Stepwise mutation of a nanobody designed against bacterial thioredoxin

The target was bacterial thioredoxin: MKPIELKEATFADQIAKGVTLVDFWAAWCGPCKMQGPILDALAADLGDAVTIGKINVDDEAALAGRFNIRSIPTLAIFKDGQLADISVGLQSKEALRAKIDAILQ

The starting nanobody, numbered sequentially along its chain, was: QVQLVESGGGLVQPGGSLRLSCAASGRIFRYQMINWVRQPPGKGLEWVSGIGGDGDFTTYADSVEGRFTIIRDNDKKMVYLQMTSLKTEDTAVYYCAKGVFGLGGQRFDYEGQGTQVTVSS

All structures and binding effects described here were inferred by computation, and none was measured.

Step 1 introduced Y31H, which, per the model, probably lowered affinity for the target by a wide margin. Binder Y31 had rested against the target's helical residues A98, K99 and A102, whereas the histidine variant could not be placed reliably. The smaller, more polar ring may have been a poor cover for this patch. The starting design remained the baseline, the best design so far.

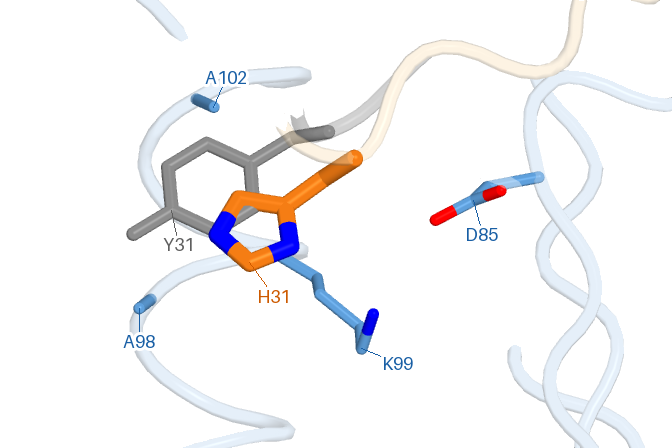
Y31H laid onto the baseline pose near target D85, A98, K99 and A102, with the old side chain gray, the new one orange and target residues blue. These views use one predicted model apiece and draw its polar contacts as dashes; the text goes by what most predictions agree on, which may be fewer bonds.

In step 2, D56N/F57Y was expected to strengthen the complex. Binder D56 had only grazed target V88, while N56 packed against it and hydrogen-bonded to its backbone and to target S87. Binder Y57 kept the phenylalanine's contacts with target I86 and V88 and added a hydrogen bond to the backbone of target F67. Both mutations supplied plausible polar contacts, so this step could not apportion the credit. The pair entered the baseline.

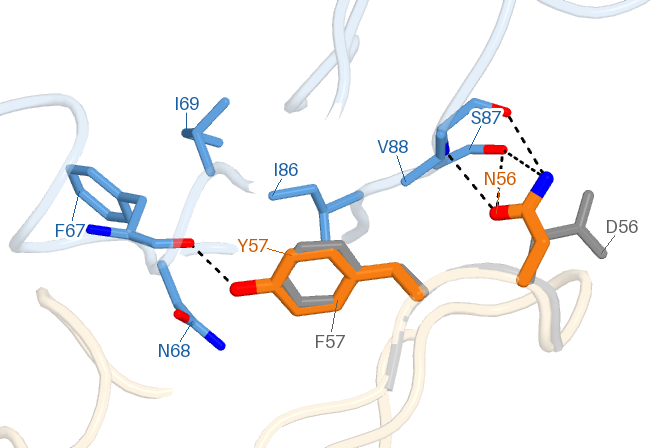
D56N/F57Y beside target F67, N68, I69, I86, S87 and V88.

The step 3 variant, Y57R, was predicted to be strongly affinity-lowering. The tyrosine had lain across target I86 and V88 while bonding to the F67 backbone, but no dependable binding arrangement emerged with arginine. A flexible, charged side chain was probably a poor substitute for a flat ring on these hydrophobic strand residues. Y57 was retained.

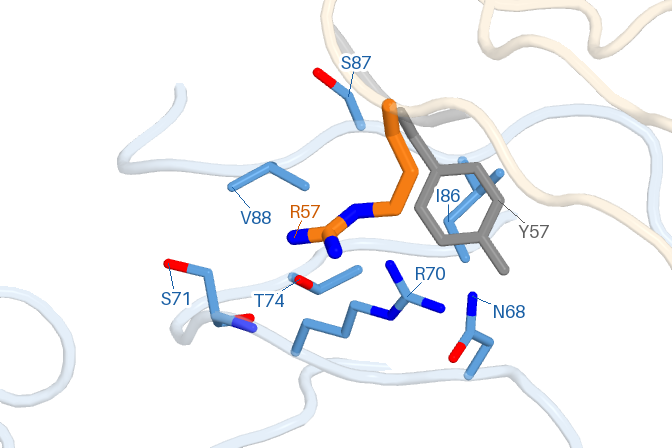
Y57R laid onto the baseline pose near target N68, R70, I86 and V88.

In step 4, Q32F seemed to enhance modelled affinity. Binder Q32 had made only glancing contact with target A84 and D85, whereas F32 settled against A102 and I103 on the target helix. The backbone of neighbouring binder M33 also gained a hydrogen bond to target D85. The improvement plausibly came from replacing an underused polar side chain with a ring that could cover nonpolar surface. Q32F was carried forward.

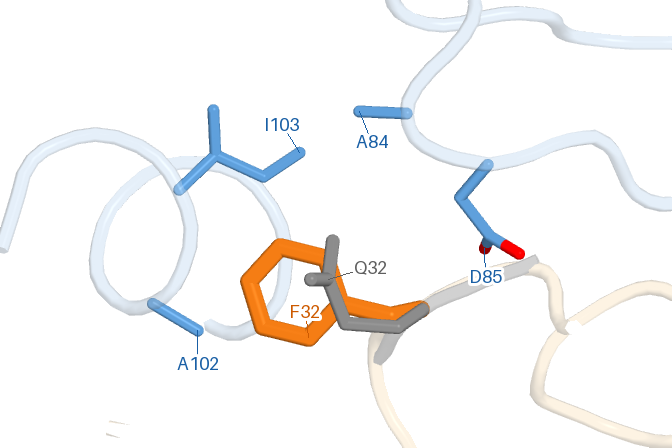
Q32F among target A84, D85, A102 and I103.

Engineered into the baseline at step 5, F32R/N56D loosened predicted binding. Binder R32 gave up the ring's contacts with target A102 and I103 and merely brushed A84 and D85. Binder D56 still lay against target V88 but lacked the asparagine's hydrogen bonds. Either loss could have contributed, and neither mutation was kept.

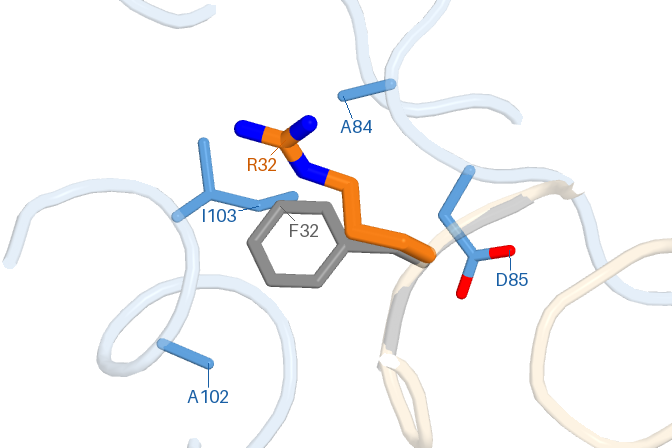
F32R with target A84, D85, A102 and I103.

Taken alone in step 6, Y57L was computed to bind far less tightly than the baseline. The variant had no trustworthy pose to compare with the tyrosine's contacts at target F67, I86 and V88. Leucine is hydrophobic but has neither a ring nor a hydroxyl, which suggested that hydrophobicity by itself was insufficient here. The baseline was unchanged.

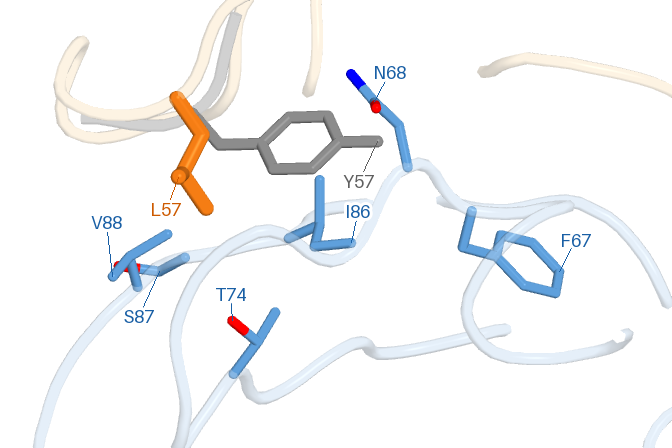
Y57L laid onto the baseline pose near target F67, N68, I86 and V88.

Step 7 tested M33V, which, according to the model, probably reduced affinity sharply. Binder M33 had reached target L83 and I86 with its side chain while its backbone bonded to A84 and D85. V33 preserved the backbone pairing with target A84, but it packed against D85 without the hydrogen bond and lost the hydrophobic partners. The short, branched side chain apparently could not match methionine's reach along this strand, and M33 stayed.

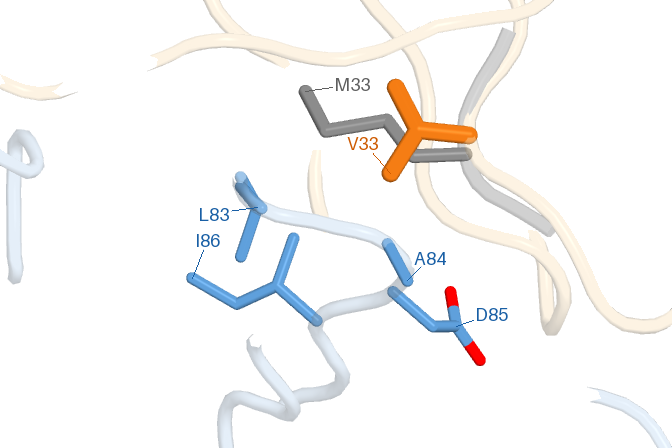
M33V against target L83, A84, D85 and I86.

In step 8, G102P was expected to make the complex more stable. Binder G102 had no persistent contact with the target, whereas P102 nestled against target F67, F78 and L83. Binder D109 and the backbone of binder G99 also gained hydrogen bonds to target Q82. Proline probably supplied nonpolar surface to this hydrophobic cluster, and its restricted backbone may have steadied the surrounding loop. G102P joined the baseline.

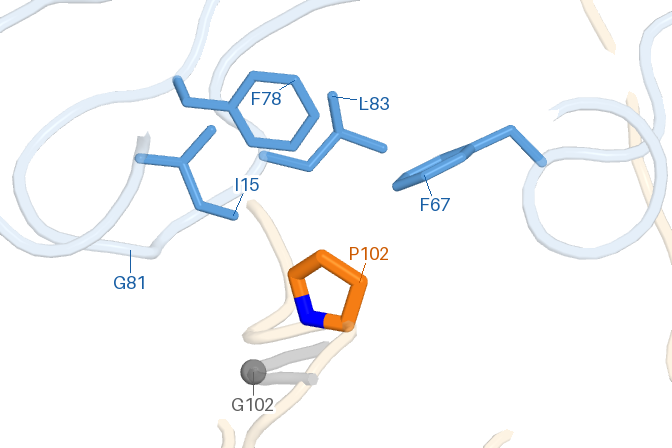
G102P near target I15, F67, F78, G81 and L83.

The step 9 variant, Y57T/F101Y, was classed as severely affinity-lowering in the predictions. In the baseline, binder Y57 had engaged target F67, I86 and V88, and binder F101 had rested on target G81 and Q82. The double mutant could not be positioned with confidence. Loss of the ring at position 57 fitted the earlier results there, but the effect of F101Y could not be separated. Both mutations were discarded.

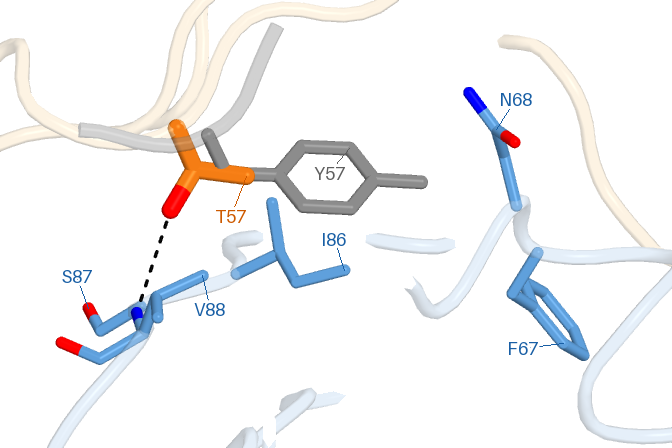
Y57T with target F67, N68, I86, S87 and V88.

In step 10, the reversion N56D seemed to diminish computed affinity greatly. Binder D56 remained against target V88 but lost the hydrogen bonds to S87 and the V88 backbone. Farther away, the bonds from binder G99 and D109 to target Q82 also disappeared. Aspartate resembles asparagine in shape but is charged and lacks its side-chain donor, so this isolated change suggested that the amide itself mattered. N56 was kept.

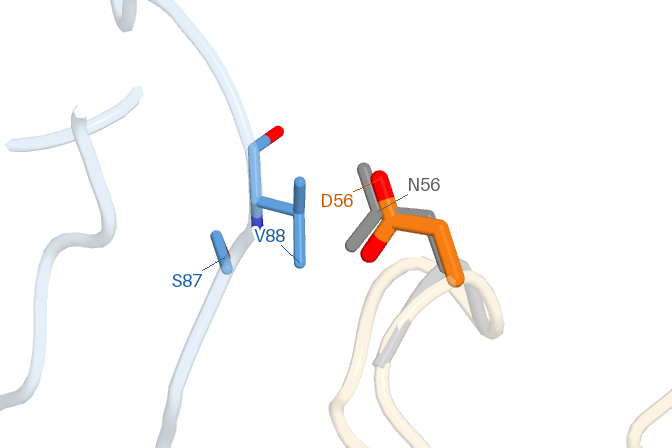
N56D beside target S87 and V88.

Built into the baseline at step 11, M33T/V100S substantially loosened modelled binding. Binder T33 kept the backbone pairing with target A84 and touched L83 and D85, but lost the I86 contact and the hydrogen bond to D85. Binder V100 had paired with the backbone of target L83, whereas S100 lay against Q82 instead. The pose shifted, removing binder G99's bond to target Q82 and binder F101's contacts with G81 and Q82. Either mutation may have disturbed the alignment along the target strand, and neither was adopted.

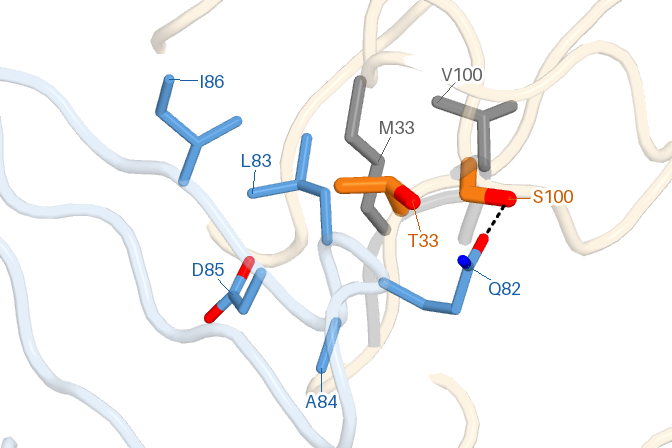
M33T/V100S along target Q82, L83, A84, D85 and I86.

On its own in step 12, F101N was predicted to bind less tightly than the baseline. Binder F101 had covered target G81 and Q82, while N101 scarcely reached G81. The hydrogen bonds from binder G99 and D109 to target Q82 were lost as well. The broad ring may therefore have helped hold its loop where these polar contacts could form. F101 remained in place.

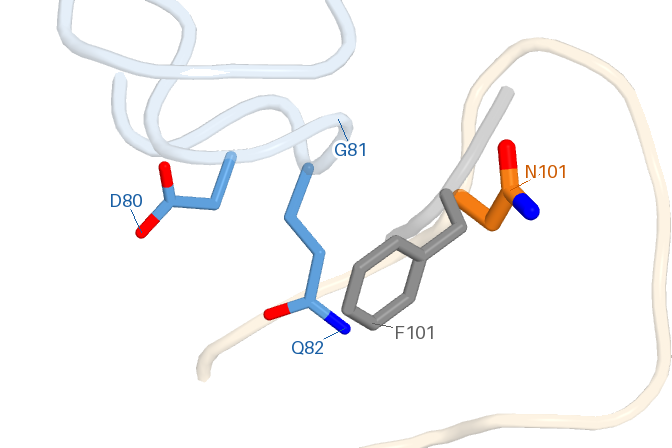
F101N near target D80, G81 and Q82.

Step 13 introduced G99Y, which, per the model, probably lowered affinity. Binder Y99 made new packing contacts with target K79, Q82 and A84, but the glycine's backbone hydrogen bond to Q82 was lost, along with the one from binder D109. The added bulk seemed to disrupt a close polar fit that the extra packing could not replace. The baseline kept its glycine.

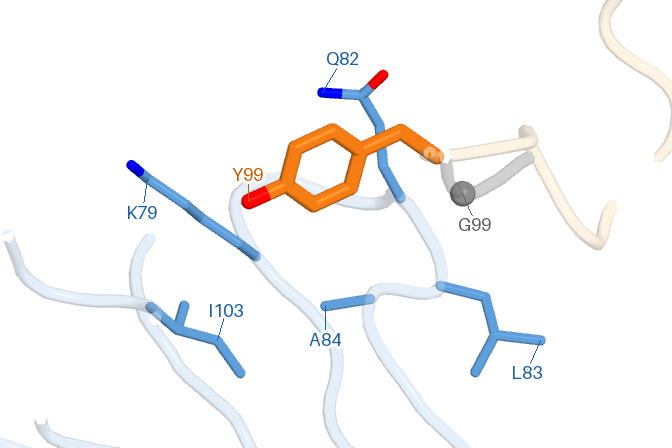
G99Y among target K79, Q82, L83, A84 and I103.

In step 14, Y57V was expected to weaken the complex severely. The mutation removed the ring that had covered target I86 and V88 and the hydroxyl that could reach the F67 backbone, and the model found no convincing pose. Every non-aromatic residue tried at binder position 57 had given this result, whereas the original phenylalanine had supported an interface. The ring thus appeared to be the key feature, and Y57 stayed.

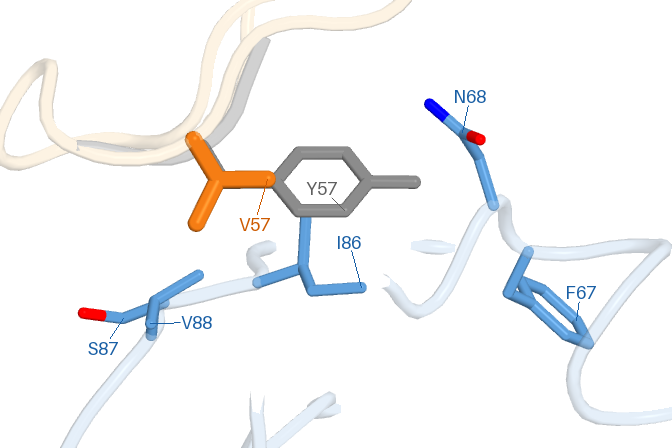
Y57V laid onto the baseline pose near target F67, N68, I86, S87 and V88.

The step 15 variant, Y31V, was modelled as affinity-lowering. Binder V31 still touched target K99 and A102 but exchanged the tyrosine's A98 contact for I103. The backbone hydrogen bonds from binder M33 to target D85 and from binder G99 to target Q82 were lost. Together with the histidine result, this suggested that a large, mostly nonpolar ring seated the binder best against the helix. Y31 was retained.

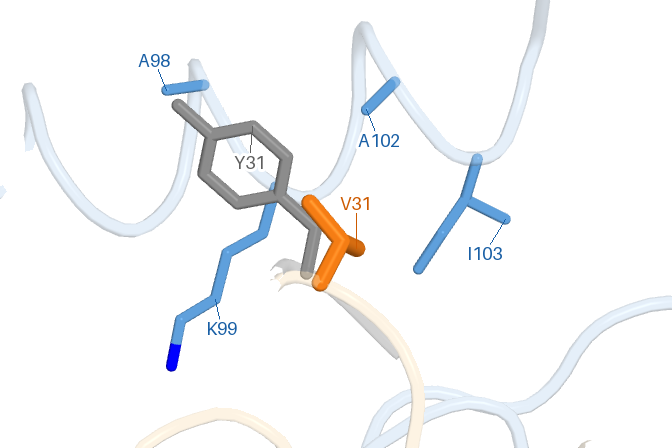
Y31V against target A98, K99, A102 and I103.

In step 16, I28T seemed to enhance predicted affinity. Binder I28 and T28 both rested against target A102, so the contacts did not explain the gain. A smaller, more polar side chain may simply have suited a position with so little packing. I28T was accepted into the baseline.

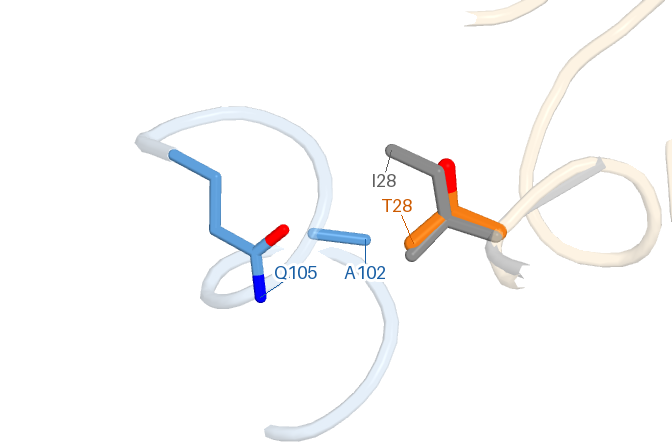
I28T beside target A102 and Q105.

The best design overall carried I28T/Q32F/D56N/F57Y/G102P. It was predicted to bind far better than the starting nanobody, and its interface was modelled with confidence.

Its sequence was: QVQLVESGGGLVQPGGSLRLSCAASGRTFRYFMINWVRQPPGKGLEWVSGIGGDGNYTTYADSVEGRFTIIRDNDKKMVYLQMTSLKTEDTAVYYCAKGVFPLGGQRFDYEGQGTQVTVSS

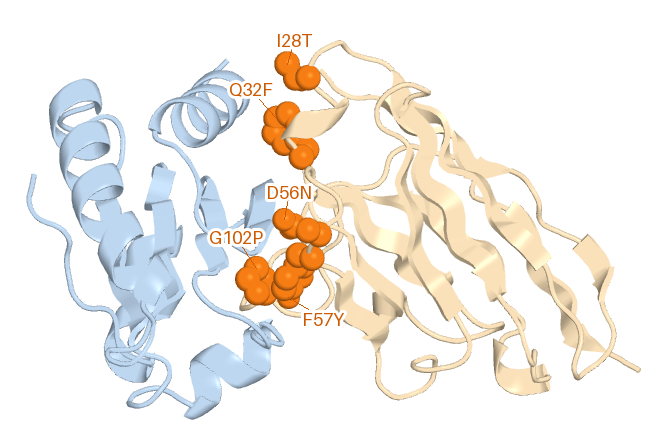
The whole final complex, with the target pale blue, the binder pale orange and the side chains of I28T/Q32F/D56N/F57Y/G102P as orange spheres.

Overall, the predictions favored a binder that followed the target strand from Q82 to V88, pairing with its backbone and covering its hydrophobic side chains. Binder M33 and V100 supplied the backbone pairing, and position 33 did best with a long, unbranched hydrophobic residue that reached target L83 and I86. Near target S87 and V88, the preferred binder residues were a neutral amide at 56 and an aromatic ring at 57, although the advantage of tyrosine over phenylalanine was never isolated. Against the target helix from A98 to I103, the predictions favored large rings at binder positions 31 and 32, with threonine over isoleucine at 28.

In the binder loop near target Q82, the favored combination was glycine at 99, phenylalanine at 101 and proline at 102, the last lying against target F67 and F78. The final model also placed binder L103 against target F11, A12, I15 and R66, with salt bridges from binder D54 to target K99 and from binder E65 to target R70, but these positions were not varied. The predictions argued against non-aromatic residues at binder position 57, aspartate at 56, short branched side chains at 33, bulk at 99, and smaller or more polar replacements for the rings at 31, 32 and 101.